Side-chain replacements in a minibinder against UniProt B1L550

The target, B1L550: MRLPEELLERARDIHSEAPSHRIKLDRVGSFGLKVPVEFKGFLLLAEADVWVSLPEGRRGVDLSRQVEAIYELSNPPKDPFSLCREAAISLLEKLNYADSSGVSIRFDAPLQDGESLKYYGVEISSIASDEIINKIRVEILGMTACPCTAELIRAYKSSEIAATHTQRSLGILEVSTKAEHPDPDKLASIIERAMSSPLRTYTKRPDEGGLVIRSLSNARLAEDVVREMIHLFLEEFGHLPEDTHILAAVRSMESVHMHDIYAERSFSLDEIRKEISSH

The starting 98-residue minibinder: SEEEAERLADELRELAERLGYDEIEVTREGNRFTVEAERNGVRVRITVTRDGEEIRVTVEIEKDGKRIRFLYTFTSPEKLEKALKEIERIIRMFLEEE

Modelled complex:
């Protein structure tokens, strides 16, 4: 049903009124929108959140304009990073009472795995004000092998047995920068290379054996996985602005424990370079 | 090289022309190129700096007293072309309002 447009002239504009309690709001928006994106030739269904700030003197946000802004830019489907940045800027331009706007987009990114695909988690965001801050979080599973148990078993049999427990580990890289979003595949590659071995969609027995041997040959503490992620990140992305913030983390689902192990480091590029150069 | 610098300056000027700007000023200061332009109350400044293989592009857009600044950094000319296309789309948002 469509109501007569003439009613717009008689109705109060509720959104433009002052509120009873003059309190600014940081994020007012529409969350969980379904948007199509194109990534590496794949058409993917993504989930998006859009928001703006609301000044203390304005009662409400034009929510339909928020949704319109991202949907207009998402048709036809395009690169999710361009969509994220452009939508954030569009929101700020269209809703001129806001001091800031934000967009986040979540999807599972395909990655070639032999003759099949595997997927890793990507969440991106762009926060626009007088500057734009771009954030990306990548999560990918890999395999880790415990060096402590490996050394104990070696000592027991004087190198006759090569064994340790292996487990799935979730690697996390999160980057917040004033530059454009880093390539998620490069971030995923950094995480996988820091692990003892990548995980595969499936393996046959000869390949499975090789994967396990690779893991044993590259056994690493969760702490050292994080350190290696940071080292590899600096090699690939050291050109980003000095105030770029990074979080590197690993959650290891230890096969011999009832609980997970977690290691994490957050830093700015300026901070980590000073730390490394002091040694 | 000098040829790359001239081509980049031409690309920046062509971008502003495609957007309908008629008050376009392009300046070069060593490895730094600046395009300044204004149309219909929308002022744009694009600064491109080359440092070896690293390229930095800063864009400032001002409309109605509000300013936004955003940045691209990359090490390949393919990313520069993609960034310039995105910049053009963003500036067009400000120009085509009403």
């Amino acid at each position: 049903m469509r109501l007569p447009e003439e009613l717009l002239e008689r109705a109060r504009d509720i959104h433009s009124e002052a509120p009873s309690h003059r309190i600014k709001l940081d994020r007012v928006g529409s969350f969980g929108l379904k948007v199509p994106v194109e990534f590496k030739g794949f058409l993917l269904l993504a989930e998006a959140d859009v928001w703006v700030s609301l000044p203390e003197g304005r009662r409400g946000v034009d929510l339909s304009r928020q949704v319109e802004a991202i949907y207009e830019l998402s048709n036809p489907p395009k690169d999710p990073f361009s969509l994220c940045r452009e939508a954030a800027i569009s929101l700020l331009e269209k809703l001129n009472y806001a001091d800031s706007s934000g967009v986040s987009i979540r999807f599972d990114a395909p990655l070639q795995d032999g003759e099949s695909l595997k997927y890793y988690g990507v969440e991106i965001s762009s926060i626009a004000s007088d500057e734009i801050i771009n954030k990306i979080r990548v999560e990918i599973l890999g395999m880790t092998a415990c060096p402590c148990t490996a050394e104990l078993i070696r000592a027991y049999k004087s190198s006759e047995i090569a064994a340790t427990h292996t487990q799935r580990s979730l690697g996390i890289l999160e980057v917040s920068t004033k530059a454009e979003h880093p390539d998620p595949d490069k971030l995923a590659s950094i995480i996988e290379r820091a692990m003892s071995s990548p995980l595969r969609t499936y393996t046959k027995r000869p390949d499975e054996g090789g994967l396990v041997i690779r893991s044993l040959s590259n056994a690493r503490l969760a702490e050292d996985v994080v350190r290696e992620m940071i080292h590899l990140f600096l090699e690939e992305f050291g050109h980003l602005p000095e105030d770029t913030h990074i979080l590197a983390a690993v959650r290891s689902m230890e096969s011999v424990h009832m609980h997970d192990i977690y290691a994490e480091r957050s830093f700015s590029l300026d901070e980590i370079r000073k730390e490394i150069s002091s040694h | 090289s000098e040829e790359e610098a001239e081509r980049l300056a031409d690309e920046l000027r062509e971008l502003a022309e495609r957007l309908g700007y008629d008050e376009i000023e392009v300046t070069r200061e060593g490895n730094r190129f600046t395009v300044e332009a204004e149309r219909n109350g929308v002022r744009v400044r694009i600064t491109v700096t080359r440092d070896g293989e690293e390229i930095r592009v800063t864009v400032e857009i001002e409309k109605d007293g509000k300013r936004i600044r955003f940045l691209y950094t990359f090490t390949s000319p393919e990313k520069l072309e993609k960034a310039l296309k995105e910049i053009e789309r963003i500036i067009r948002m400000f120009l085509e309002e009403e």

The site had a helical part, where target I89 lay among the polar S82, R85, E86, S90 and E93, and a stretch of accessible backbone at target D130, I132 and E180. The binder's fifth strand hydrogen-bonded to that backbone, while its second helix lay against the helical part. Structures and changes in binding were all computed, not measured. Every replacement below is in the binder.

1. The first variant combined L12->F, A83->I and M93->L. Only M93, in the second helix, had made steady contact, lying against target L73, E86 and S90. Predicted affinity increased, and this became the running best. L93 kept just the contact with S90, so the interface did not explain the gain. Larger hydrophobic residues at 12 and 83 may have filled out the binder's own fold.

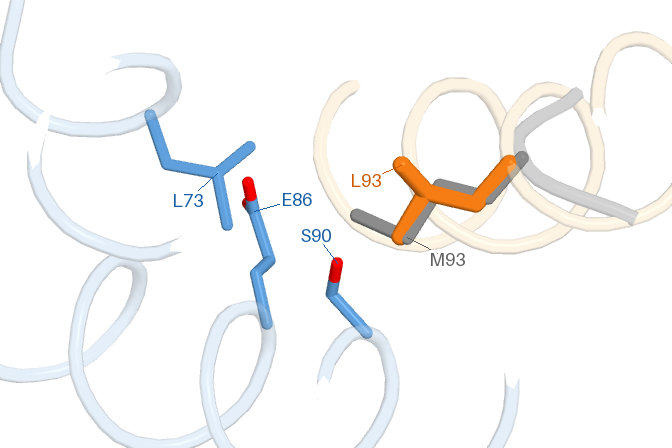
M93->L beside target L73, E86 and S90, with the old side chain gray, the new one orange and target residues blue. In every panel, a dashed line is a polar contact in that particular model; the description keeps to bonds found in a majority of the models.

2. Next came A5->L in the first helix, with L71->E and T73->R in the fifth strand. A5 had no lasting target contact, L71 rested on target K178 and A179, and the backbones of 71 and 73 bonded to target E180. All told, the variant was predicted to bind slightly more strongly, and it was carried forward. E71 preserved the leucine's contacts, while R73 additionally reached target A179 and P241 and hydrogen-bonded to the H239 backbone. That reach may have helped, but no replacement was tested alone.

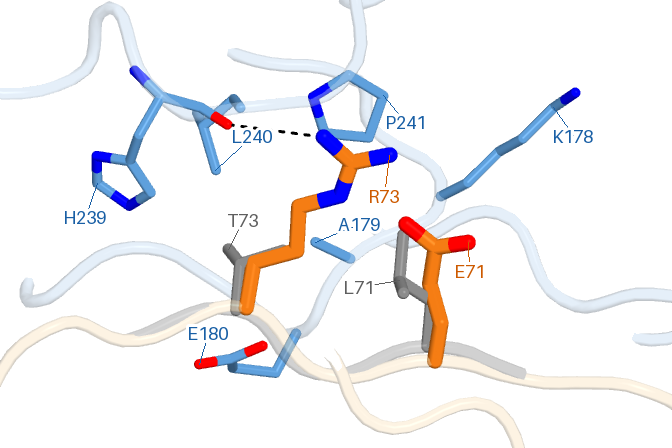
T73->R and L71->E with target K178 to E180 and H239 to P241.

3. L5->A, V42->I and L95->A changed residues that had no steady contact with the target. Against the running best, the variant lost heavily on predicted affinity and was dropped. At the interface, binder E71 merely stopped packing against target K178. Trimming a leucine from each helix may have weakened the packing that supports the binding face.

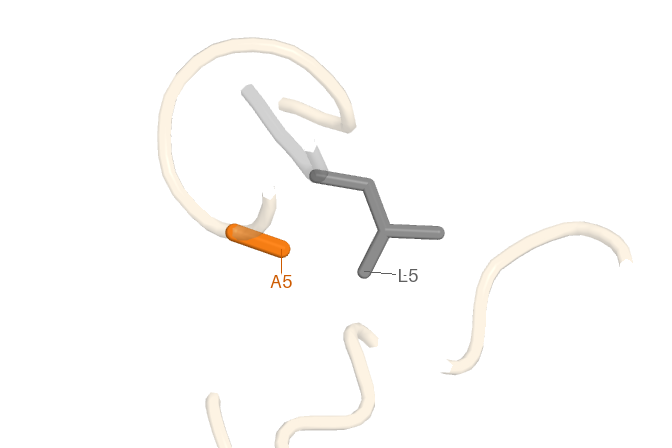
L5->A, with no target residue near enough to draw.

4. R69->L and Y72->I both fell in the fifth strand, where R69 had paired its backbone with target D130 and I132, and Y72 had leaned on target E180. The computed change in binding was a large decrease, and neither was kept. The binder could no longer be placed with confidence, so its new contacts were unreliable. One or both original side chains probably helped to seat the strand.

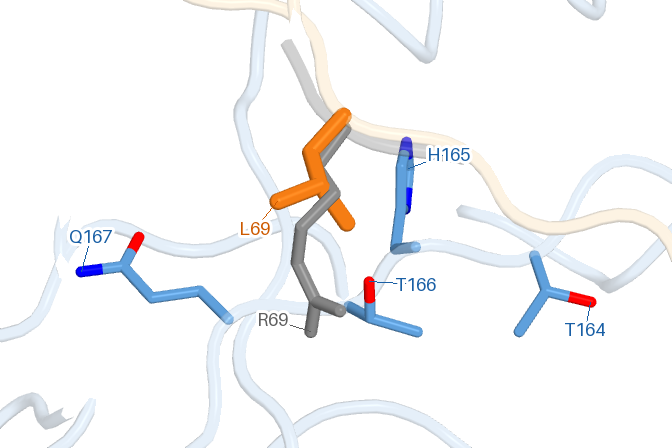
R69->L near target T164 to Q167, with the earlier binder superposed on the new pose.

5. The binder was then altered by K66->F, E71->L and E97->Y. K66 had hydrogen-bonded to the backbone of target N96, E71 had lain along target K178 to E180, and E97, near the chain's end, had no regular partner. The modelled grip was greatly loosened, and the running best stood. No dependable pose emerged. Phenylalanine cannot donate lysine's side-chain hydrogen bond, which is a plausible cause, though not an isolated one.

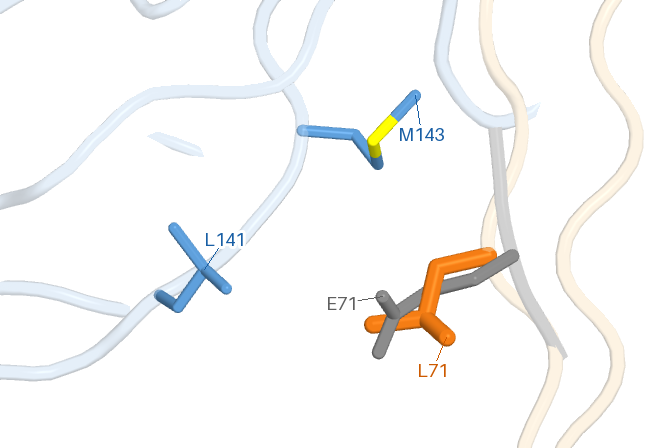
E71->L near target L141 and M143, with the earlier binder overlaid on the new pose.

6. This variant carried V44->I, K66->R, E71->L and R73->V. V44, in the third strand, had no steady contact. K66 bonded to target N96, E71 met target K178 to E180, and R73 touched target A179, E180, H239 and P241. Predicted affinity rose slightly, and all four were adopted. R66 bonded to the backbones of target L92, N96 and A98 and lay against L92, as suits a guanidinium group able to serve several carbonyls. L71 retained the glutamate's contacts, V73 retained A179 and E180, and binder I68 gained target I132. Arginine's bonds and valine's preference for strands could each have contributed.

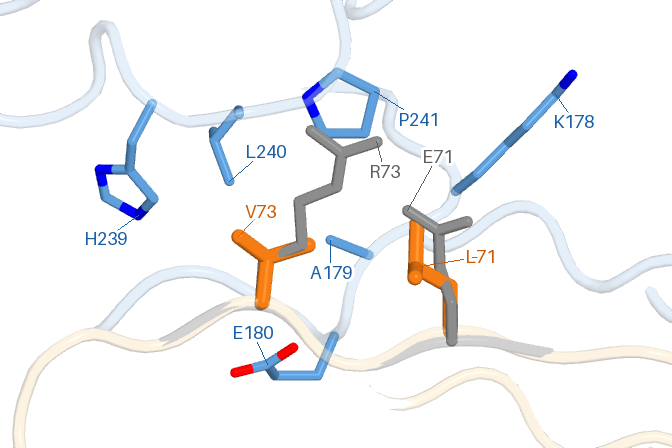
R73->V and E71->L with target K178 to E180 and H239 to P241.

7. L71->M, I83->Y and E98->R were made together. L71 had rested on target K178 and A179, I83 had only grazed target E180, and the terminal E98 had no lasting contact. Overall, the variant was expected to bind far more weakly, and it was discarded. Its placement was too uncertain to read contacts from. A bulky tyrosine in the second helix might have disturbed the fold, but this variant could not separate the three.

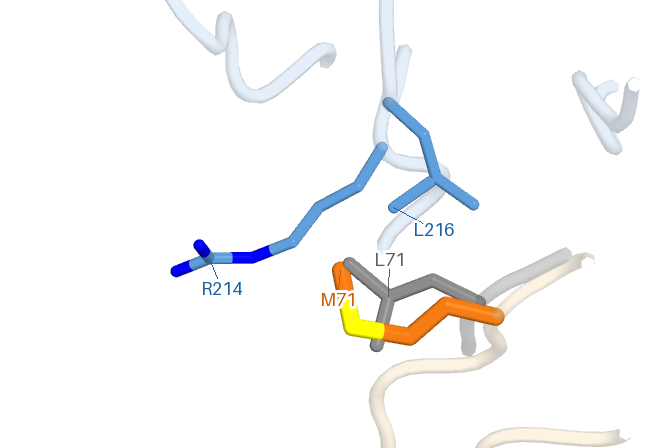
L71->M near target R214 and L216, with the earlier binder superposed on the new pose.

8. L71->M was then made alone, replacing the leucine that lay on target K178 and A179 and paired with E180. It tied with the running best on predicted affinity, so leucine stayed. M71 held the backbone bond and touched target K178 and P241. Nearby, binder I68 traded target I89 for L92, while binder R66 and R69 added packing on target N96 and E131, respectively. Methionine seemed tolerated, which pointed to I83->Y or E98->R in the previous loss.

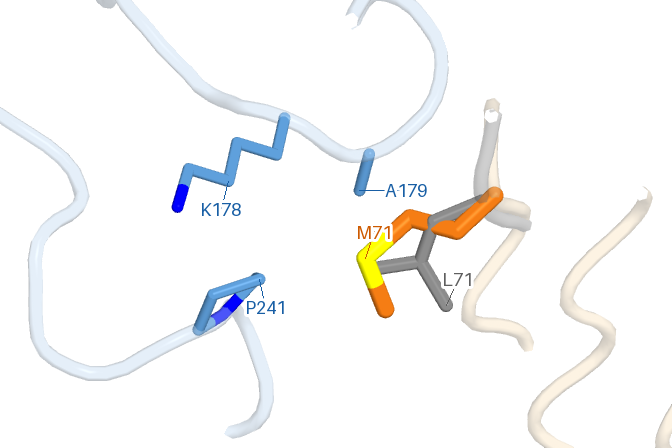
L71->M beside target K178, A179 and P241.

9. L71->E and V73->R restored an earlier pair. L71 and V73 had both touched target A179 and bonded to E180, with L71 also against target K178. The computed effect on binding was a slight decrease, and the pair was not retained. R73 regained target H239 and P241, but E71 kept only its backbone bond. Hydrophobic, strand-favoring residues apparently suited this stretch a little better, which suggested that the second variant's gain might have owed something to A5->L.

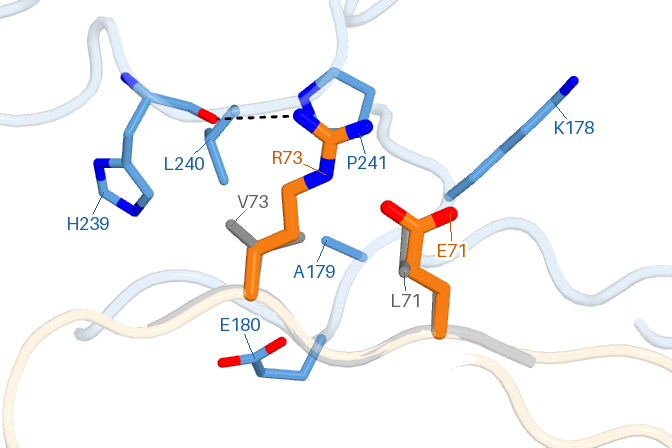
V73->R and L71->E with target K178 to E180 and H239 to P241.

10. The binder was next changed by R50->V in the third strand and E98->R at the terminus, neither a site of steady target contact. Its predicted grip tightened slightly, making this the running best. The new residues made no steady contact either, so any explanation is indirect: valine may have stabilized its strand, or arginine may have better suited the acidic target surface nearby.

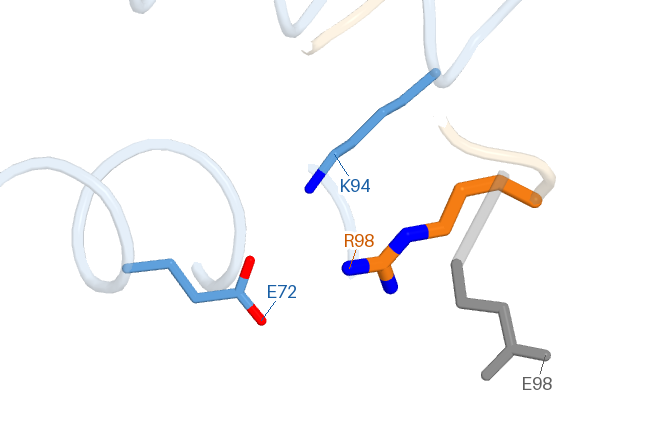
E98->R with target E72 and K94.

11. V50->R and R98->E reversed that step, accompanied by L93->M. Of the old residues, only L93 had consistently touched the target, at S90. Modelled affinity decreased slightly, and the running best was unchanged. M93 recovered target L73 and E86, but this broader contact apparently did not make up for undoing the previous pair.

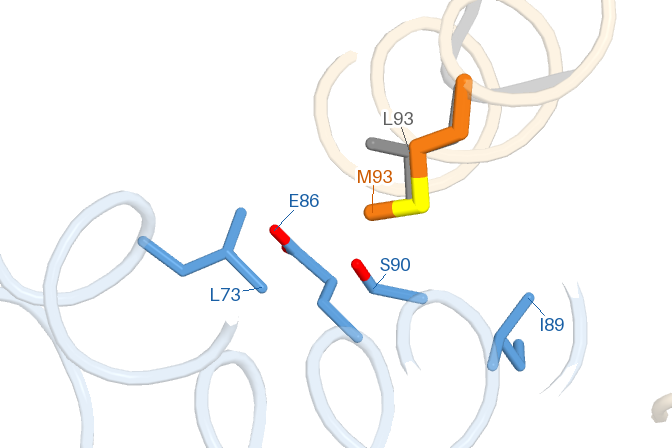
L93->M beside target L73, E86, I89 and S90.

12. I83->Y was tested by itself, at a second-helix position with no steady target contact in the running best. All told, the variant was predicted to bind far more weakly, and isoleucine remained. The binder again lacked a reliable pose, so this replacement could account for the seventh variant's loss. Tyrosine was probably too large or too polar for a space that had accepted alanine and isoleucine.

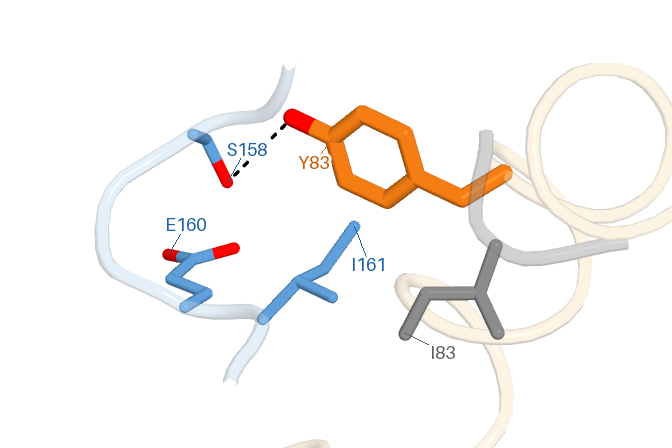
I83->Y near target S158, E160 and I161, with the earlier binder overlaid on the new pose.

13. S76->D changed a loop residue with no regular target partner, and L93->M changed the leucine lying on target S90. Against the running best, the variant came out about level on predicted affinity and was not taken up. M93 again spread across target L73, E86 and S90 without evident benefit. Unless D76 masked an effect, leucine and methionine were nearly interchangeable here, and the first variant's gain more likely came from F12, I83 or both.

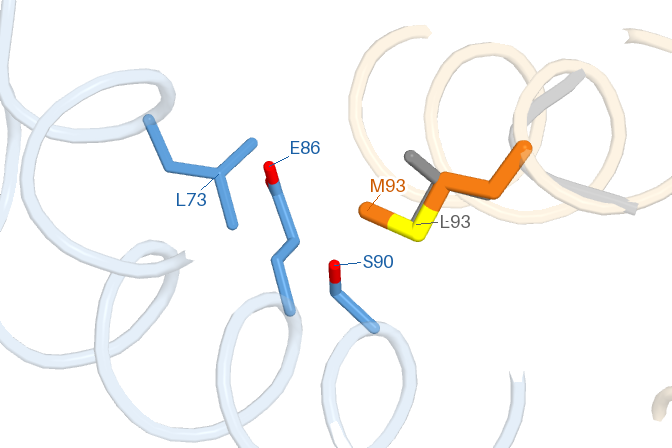
L93->M beside target L73, E86 and S90.

14. L71->M was paired with F94->W. L71 had lain along target K178 to E180, and F94 against target I89 and E93. The calculations showed essentially no change in binding, and neither replacement was kept. Both new residues preserved those contacts. Binder K63 and R98 gained packing on target E93, and R98 also bonded to its backbone, but binder L93 lost target S90. The larger ring seemed to redistribute contacts without improving the fit.

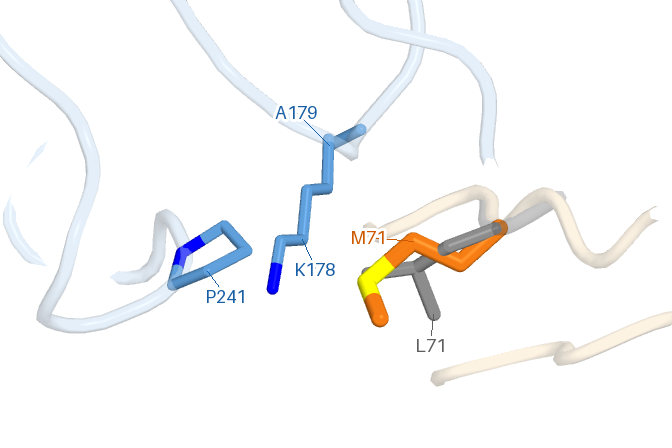
L71->M with target K178, A179 and P241.

The best design overall was the tenth variant, predicted to bind far better than the start and modelled with a confident interface. It carried A5->L, L12->F, V44->I, R50->V, K66->R, T73->V, A83->I, M93->L and E98->R.

Its sequence: SEEELERLADEFRELAERLGYDEIEVTREGNRFTVEAERNGVRIRITVTVDGEEIRVTVEIEKDGRRIRFLYVFTSPEKLEKILKEIERIIRLFLEER

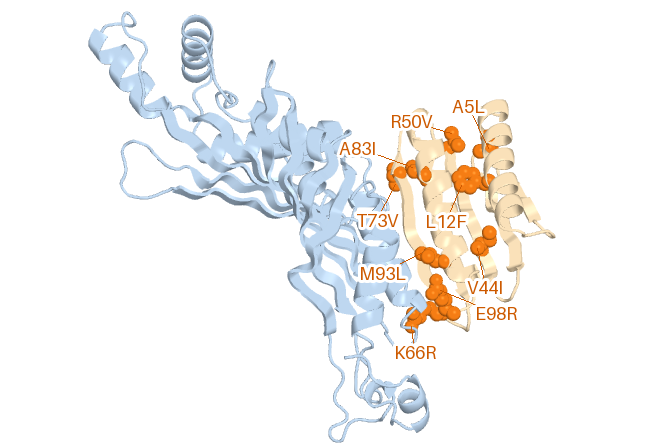
The final complex, with the target pale blue, the binder pale orange and side chains that differ from the start as orange spheres.

Against this target, the predictions favored a binder strand whose backbone bonds to target D130 and I132 at position 69, and to target E180 at 71 and 73. They favored leucine or methionine at 71 alongside valine at 73, and a hydrogen-bond donor such as arginine at 66, facing the target backbone around N96. Hydrophobic binder residues I68, F70, I90 and F94 covered target I89, with tryptophan tolerated at 94 and either leucine or methionine at 93. Binder K63, E86 and R89 formed salt bridges with target E93, R85 and E86, respectively, though they were never varied.

Away from direct contact, the predictions favored sizeable hydrophobic residues at binder positions 5, 12, 83 and 95, with the caveat that this evidence came from combined replacements. They argued against tyrosine at 83, against replacing R69 and Y72 together with aliphatic residues, and against the combination that put aromatic rings at 66 and 97. Extra contacts alone were a poor guide to predicted affinity, and supporting the binder's own fold appeared to matter at least as much.